Swapping side chains on a minibinder for a Streptomyces phosphoribosyltransferase

The starting design is a 72-residue minibinder that lays its first and fourth helices against a Streptomyces phosphoribosyltransferase, possibly just one domain of that enzyme. All the structures here, and every rise, fall or standstill in binding, are computed estimates rather than measurements.

Target: MTGRVFSGSGPFLMSEPALEASLDALASAVTSQGSVDLIVGIAGGGVWPAAGLAARLGAPVFRVTARHNPSDALRTQATGQVSVHLDAPLADRLGGRILLVDDICGTGATFTAVARALTPRLERGCAMETLAVCTNTGSGQRPNWSAHAVDDWVVFPWEQPPVGIRLVPLPAPEVTST

Starting binder: MDEKDRFILKQLIKLAQNNPKFREEYSSFLKEHGVTVDLDNVSEEELKEIYEKTKDEIFDFFDLWIGNPDLF

Computed backbone of the complex, before any changes:
Amino acid sequence: MTGRVFSGSGPFLMSEPALEASLDALASAVTSQGSVDLIVGIAGGGVWPAAGLAARLGAPVFRVTARHNPSDALRTQATGQVSVHLDAPLADRLGGRILLVDDICGTGATFTAVARALTPRLERGCAMETLAVCTNTGSGQRPNWSAHAVDDWVVFPWEQPPVGIRLVPLPAPEVTST
Amino acid sequence: MDEKDRFILKQLIKLAQNNPKFREEYSSFLKEHGVTVDLDNVSEEELKEIYEKTKDEIFDFFDLWIGNPDLF
């Protein structure tokens, strides 16, 4: 499966203004169902939209690190295995309505791994929701919230665009919930 | 200014708009760096001035906020 060519409609550009519009729409949709008590950004790329949502929603924001196992890097991509590390202050704050945030949801393996790592620490009655700015249409798992469904790679503002590849601008956000 | 730093600065400004304690800290920081702006109405030229005068500390405020929300 290594070297697979993605034959979607992109690759796509998430410009800074497009990301702002997406975060505005996501924050509005999420708050229509109540306030958020905690936002957890999945580092690396998830920290950026997590901060943007926290600023809009007035919720505290923390990060978790979720990485493929270094010793199984090739097999990790094939198996979806992910290791998770929590910031120490996060361990004391897992109650209420919690929003796990990533920039893009592919298979959903990262969300599954993070949710499993957090579950033993959740207070009773805690609601944990997932949000990705973009979700891959070929994925079997979808986040609770997303602003774009994509069939190809997305370049975010914190990423270096690939050399020699034309990027397709993303359309206006269309928030979906599940 | 690259798009990453622009995004971070806009989130710090939005946080200041929505969090009075952070607004006080961020306004004092900006003033110490020679910047006085209405944080509810920041022009593109003012955003560039904030960047040029505070670029070495952009991540300091971002990092202080993430994981330490009780400081504000």

From helix 1, the binder's Lys4, Phe7 and Ile8 gather around the target's Trp48, while Lys10 forms a salt bridge with the target's Glu16 and Gln11 hydrogen bonds to its Glu20 and Arg56. From helix 4, Phe62 covers the target's Val47 and Trp48, Ile66 rests on its Ala51 and Val61, and Asp63 pairs with its Arg63. Each variant is built on the best design so far and compared with it.

The first variant combines R6N in helix 1 with W65I in helix 4, and computed binding drops sharply. No reliable pose emerges. The binder's Arg6 only grazes the target's Glu16 beforehand, and Trp65 has no consistent contact, so the interface offers little explanation.

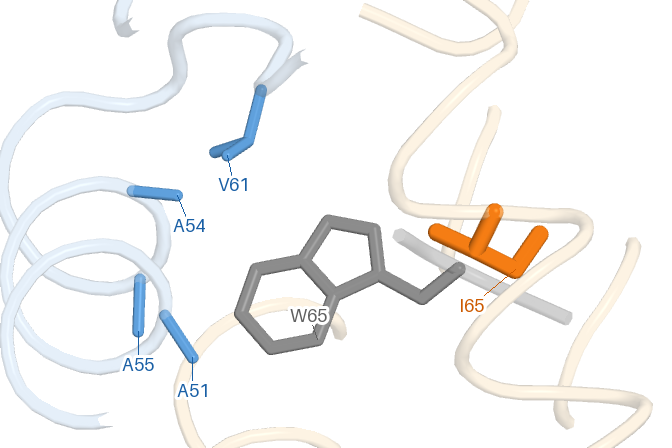
W65I near the target's Ala51, Ala54, Ala55 and Val61, with the old side chain gray, the new one orange and target residues blue. Dashes in these pictures mark polar contacts in a single prediction; the text counts only contacts that most of the models share.

With F59Y and G67D, both in helix 4, computed binding goes up. Tyr59 lies against the target's Trp48, where Phe59 had no lasting contact. Gly67 only brushed the target's Val61, whereas Asp67 forms a salt bridge with its Arg63. Either the added aromatic packing or the charge pair could be responsible, and both swaps carry forward.

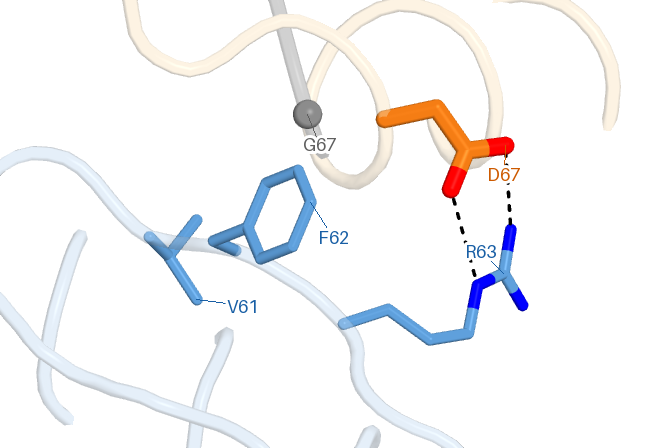
G67D beside the target's Val61, Phe62 and Arg63.

R6K leaves computed binding essentially level. Arginine and lysine both rest against the target's Glu16, and both offer a long, positive side chain to that acid. Arg6 stays.

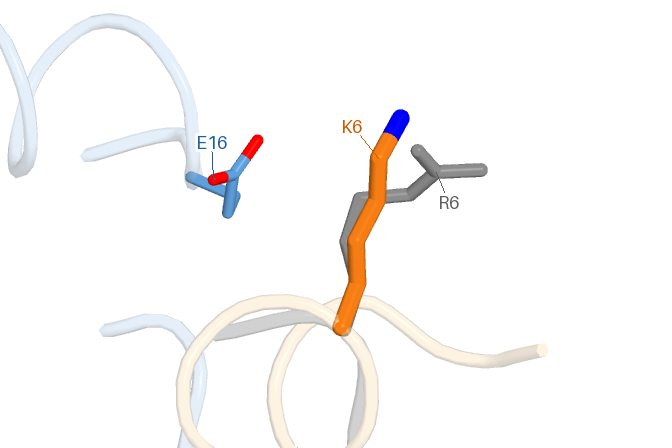
R6K next to the target's Glu16.

Pairing E3R with F7G in helix 1 sends computed binding far down. The model cannot place this binder with confidence. Glu3 had hydrogen bonded to the backbone of the target's Glu16, and Phe7 had spread across its Glu16, Leu19, Glu20, Leu23 and Trp48. Glycine removes that ring and tends to destabilize helices, though the charge reversal may hurt too.

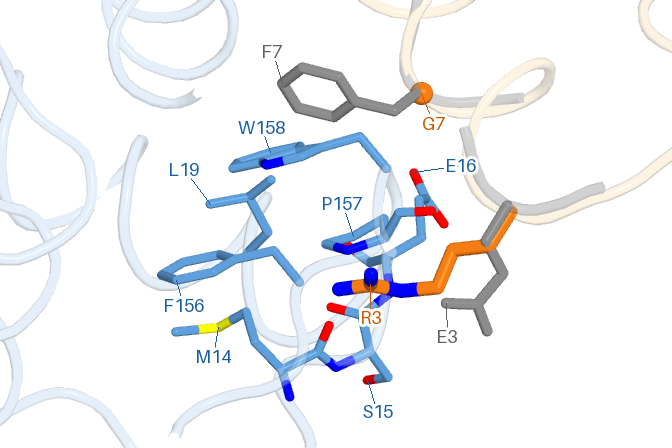
E3R and F7G, overlaid on the earlier design's pose, near the target's Glu16, Leu19, Pro157 and Trp158.

Next comes W65F, and computed binding falls. In the best design so far, Trp65 lies across the target's Ala51, Ala54, Ala55 and Val61, while Phe65 retains only Ala54 and Val61. Alanines leave a shallow hydrophobic surface, which the broader indole ring probably covers better.

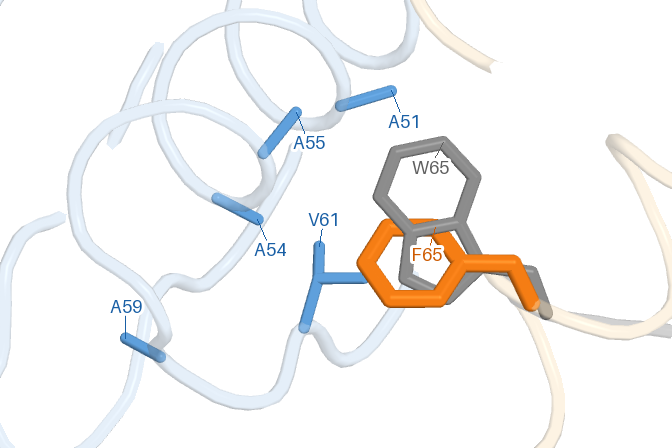
W65F against the target's Ala51, Ala54, Ala55 and Val61.

Under F7Y plus F62D, computed binding plunges. There is no trustworthy pose to inspect. Tyrosine adds a hydroxyl to a ring that sat by the target's Leu19 and Leu23, and aspartate puts a charge where the binder's Phe62 covered Val47, Trp48 and Ala51. Burying either polar group could be costly.

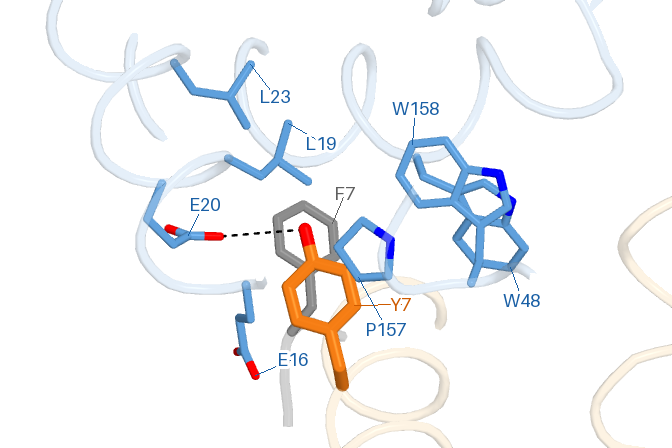
F7Y among the target's Glu16, Leu19, Glu20, Leu23 and Trp48.

P69F, in the loop after helix 4, lowers computed binding. Pro69 touches the target's Phe62, and the new ring adds Pro60 and Val61, but the binder's Ile66 loses Val47. Perhaps the bulk shifts the helix end, or proline's rigidity matters more than the extra packing.

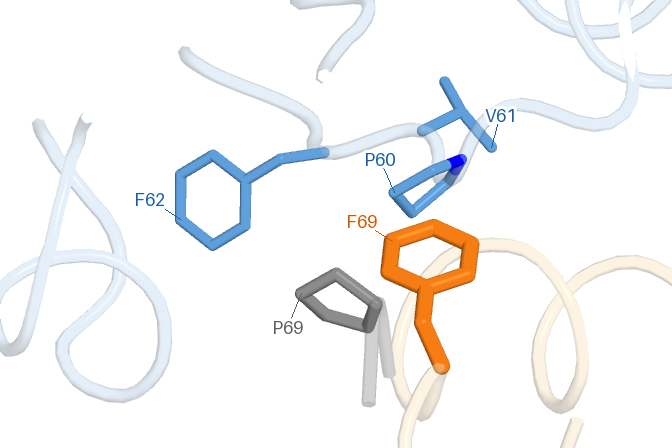
P69F by the target's Pro60, Val61 and Phe62.

Computed binding also goes down with F62W and I66V together. Trp62 keeps the target's Trp48 and Ala51 but loses Val47. Where Ile66 packed on Val47, Ala51, Val61 and Arg63 and made a backbone hydrogen bond to Arg63, Val66 only skims them. Helix 4 appears to sit less snugly.

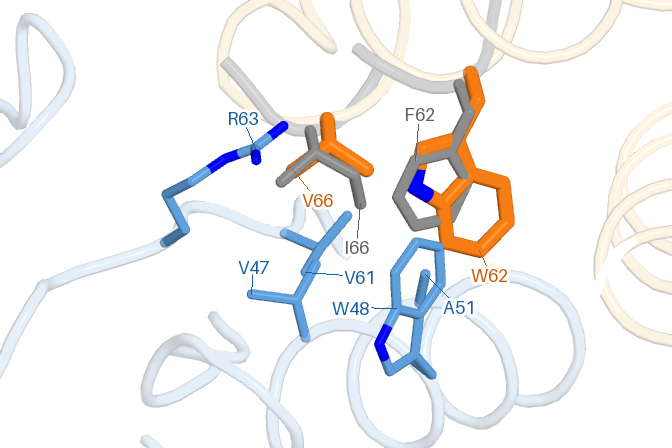
F62W and I66V facing the target's Val47, Trp48, Ala51, Val61 and Arg63.

K4D with W65Y brings a steep fall in computed binding. The binder's position becomes uncertain. Lys4 had lain against the target's Trp48 and Trp158, whose rings suit a long, positive side chain better than a short acid. Tyrosine also offers the alanine patch less hydrophobic surface than Trp65, so either swap could be at fault.

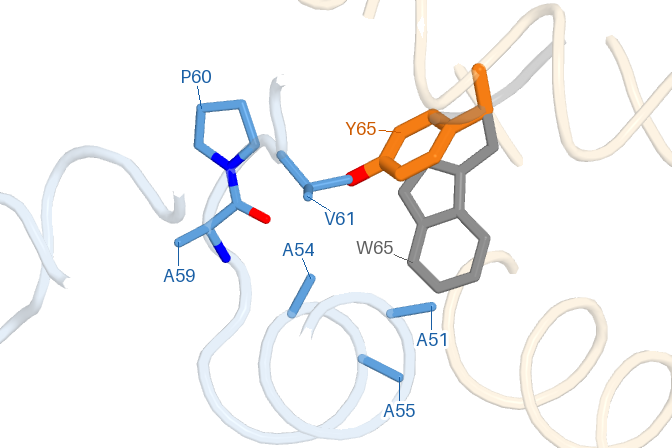
W65Y near the target's Ala51, Ala54, Ala55 and Val61.

On its own, I66V raises computed binding. Val66 gives up the target's Ala51 but holds Val47, Val61 and Arg63, including the backbone hydrogen bond. The contacts do not account for the gain. The result does suggest that the earlier paired loss came from F62W, or from its combination with valine. Val66 carries forward.

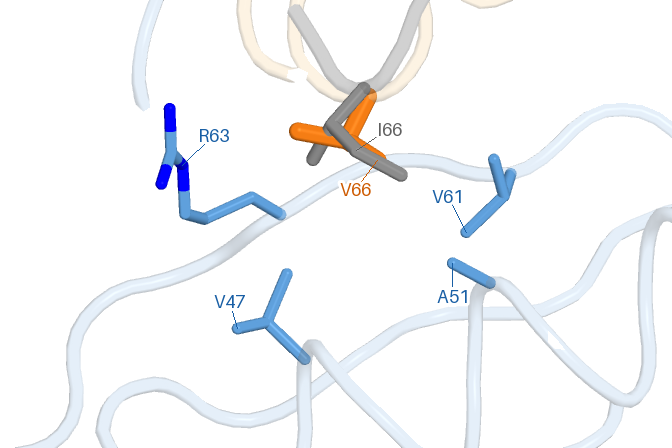
I66V beside the target's Val47, Ala51, Val61 and Arg63.

Combining I8K and K14W in helix 1 cuts computed binding heavily. The binder adopts a different pose. Lys8 touches the target's Trp158 as well as the Trp48 that Ile8 contacted, and Trp14 lies on Ala51, Gly52 and Ala55, whereas Lys14 lay on Ala55 and Arg56. These new contacts seem a poor trade for the original arrangement.

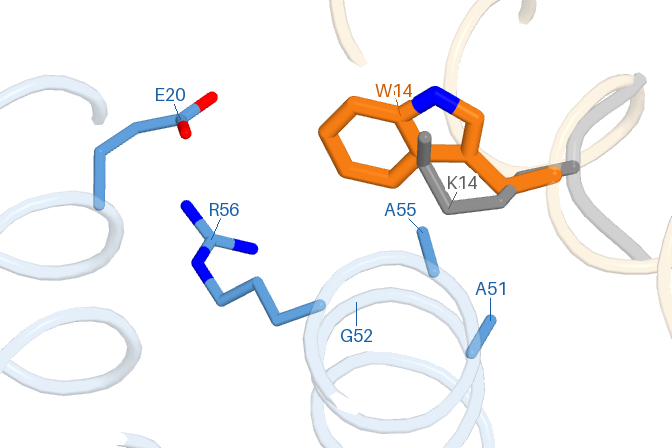
K14W, with the old binder overlaid on the new pose, near the target's Ala51, Gly52, Ala55 and Arg56.

For K4R with Q11L, computed binding is again much lower. Arg4 keeps the target's Trp158 but loses Trp48. Leu11 touches Ala51 and cannot make Gln11's hydrogen bonds to Glu20 and Arg56. The binder's Glu3 and Arg6 also let go of Glu16, suggesting that helix 1 slips as its polar anchoring weakens.

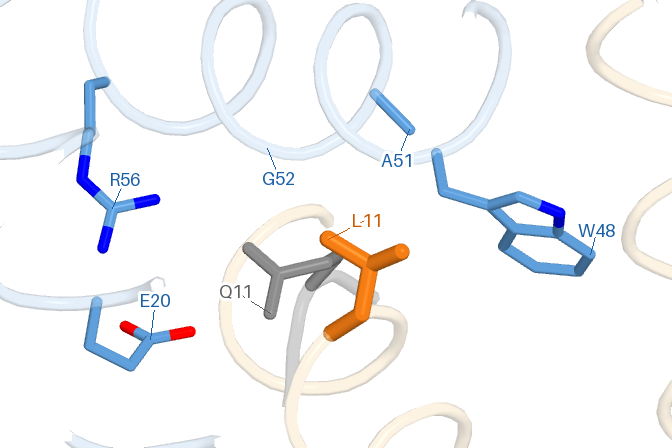
Q11L among the target's Glu20, Ala51, Gly52 and Arg56.

D67W and P69E together produce a large drop in computed binding. Trp67 packs on the target's Val47, Val61, Phe62 and Arg63, but the salt bridge from this position is gone. Glu69 gives up proline's contact with Phe62 and scarcely reaches Arg93. The binder's Phe62 and Trp65 lose some packing too, so the added bulk may unseat helix 4.

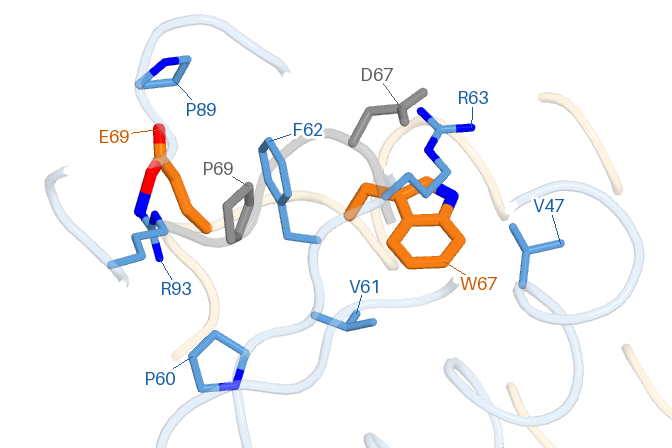
D67W and P69E near the target's Val61, Phe62, Arg63 and Arg93.

K10R makes no real difference to computed binding. Either side chain forms a salt bridge with the target's Glu16, so the charge is probably what counts. Lys10 is retained.

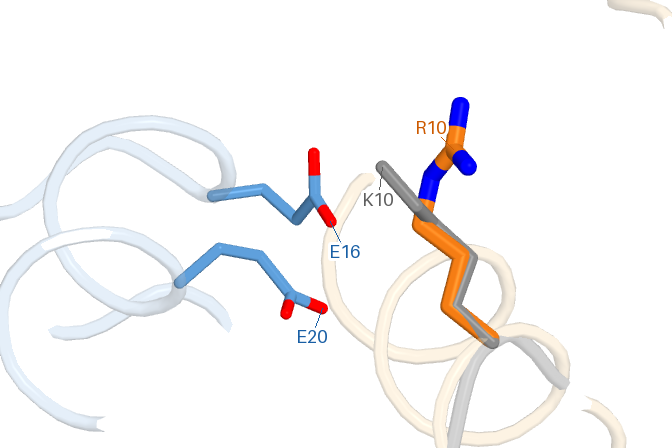
K10R opposite the target's Glu16 and Glu20.

With I8V and K14R, computed binding rises. Val8 touches the target's Trp48 just as Ile8 did. Arg14 keeps lysine's packing on Ala55 and Arg56, still near the latter's positive charge, and adds a salt bridge with Glu20. That bridge is a plausible cause, although neither swap is tested alone. Both carry forward.

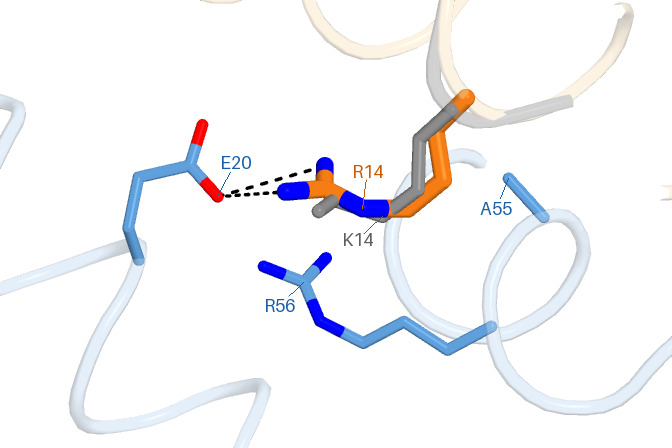
K14R beside the target's Glu20, Ala55 and Arg56.

F7H plus V66A takes computed binding down a long way. No convincing pose results. Histidine is smaller and more polar than the phenylalanine that met the target's Leu19, Leu23 and Trp48, and alanine has less reach toward Val47 and Val61. Both helices probably lose hydrophobic packing at once.

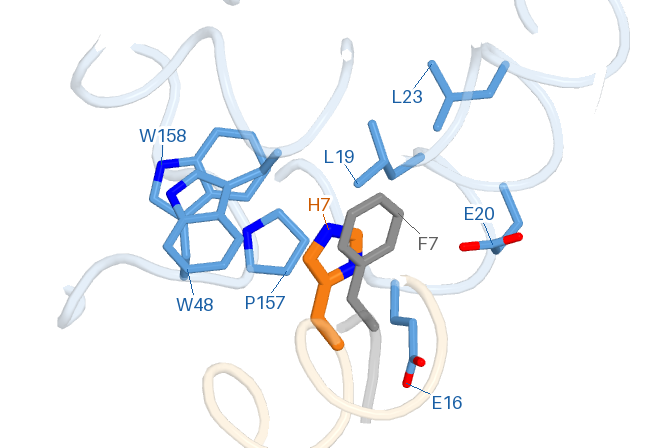
F7H among the target's Leu19, Glu20, Leu23 and Trp48.

After Q11Y and D67E, computed binding collapses. The model again fails to settle on a placement. Tyrosine may be too bulky where Gln11 fitted against the target's Gly52 and bonded to Glu20 and Arg56. Glutamate preserves the charge that paired with Arg63, so Q11Y looks the likelier cause, but the two cannot be separated here.

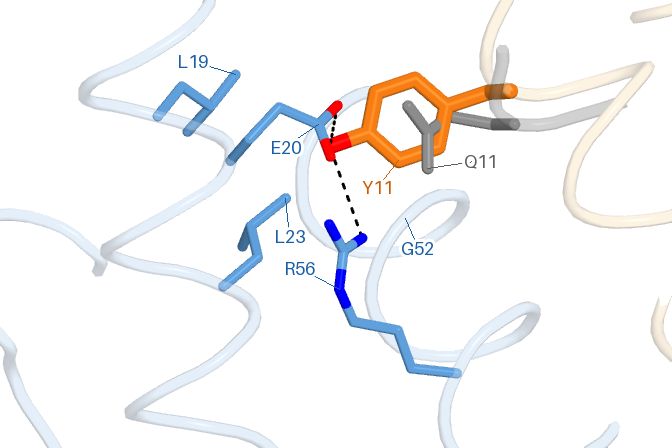
Q11Y near the target's Glu20, Gly52 and Arg56.

F7L alone decreases computed binding. Leu7 keeps the target's Glu16 and Leu19 and picks up Trp158, but loses Glu20, Leu23 and Trp48. Being hydrophobic is apparently not enough, and the site seems to need the reach of the flat ring.

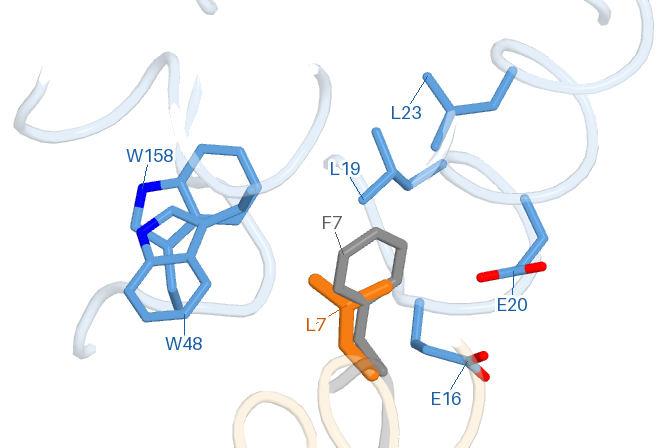
F7L among the target's Glu16, Leu19, Leu23, Trp48 and Trp158.

The best design overall carries I8V, K14R, F59Y, I66V and G67D. Its computed binding is far above the starting design's, and its interface is predicted with confidence.

Final binder: MDEKDRFVLKQLIRLAQNNPKFREEYSSFLKEHGVTVDLDNVSEEELKEIYEKTKDEIYDFFDLWVDNPDLF

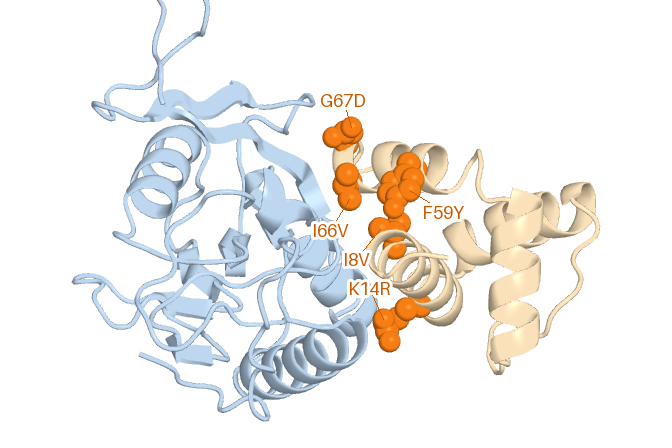
The final complex, with the target pale blue, the binder pale orange and the side chains that differ from the start as orange spheres.

The predictions favor a binder that surrounds the target's Trp48 and covers the hydrophobic surface beside it. That means phenylalanine at binder positions 7 and 62, tryptophan at 65 over the alanines, and a compact valine at 66, with Lys4, Val8 and Tyr59 also meeting Trp48. Around this core, they favor positive side chains at 6, 10 and 14 facing the target's Glu16 and Glu20, glutamine at 11 linking Glu20 and Arg56, and aspartates at 63 and 67 facing Arg63. Lysine and arginine serve about equally at 6 and 10.

The predictions argue against smaller side chains at binder positions 7 and 65 and against a bulky ring in place of Pro69. On evidence from paired swaps only, they also discourage polar groups in the hydrophobic core and trading the polar contacts at 11, 14 or 67 for hydrophobic bulk.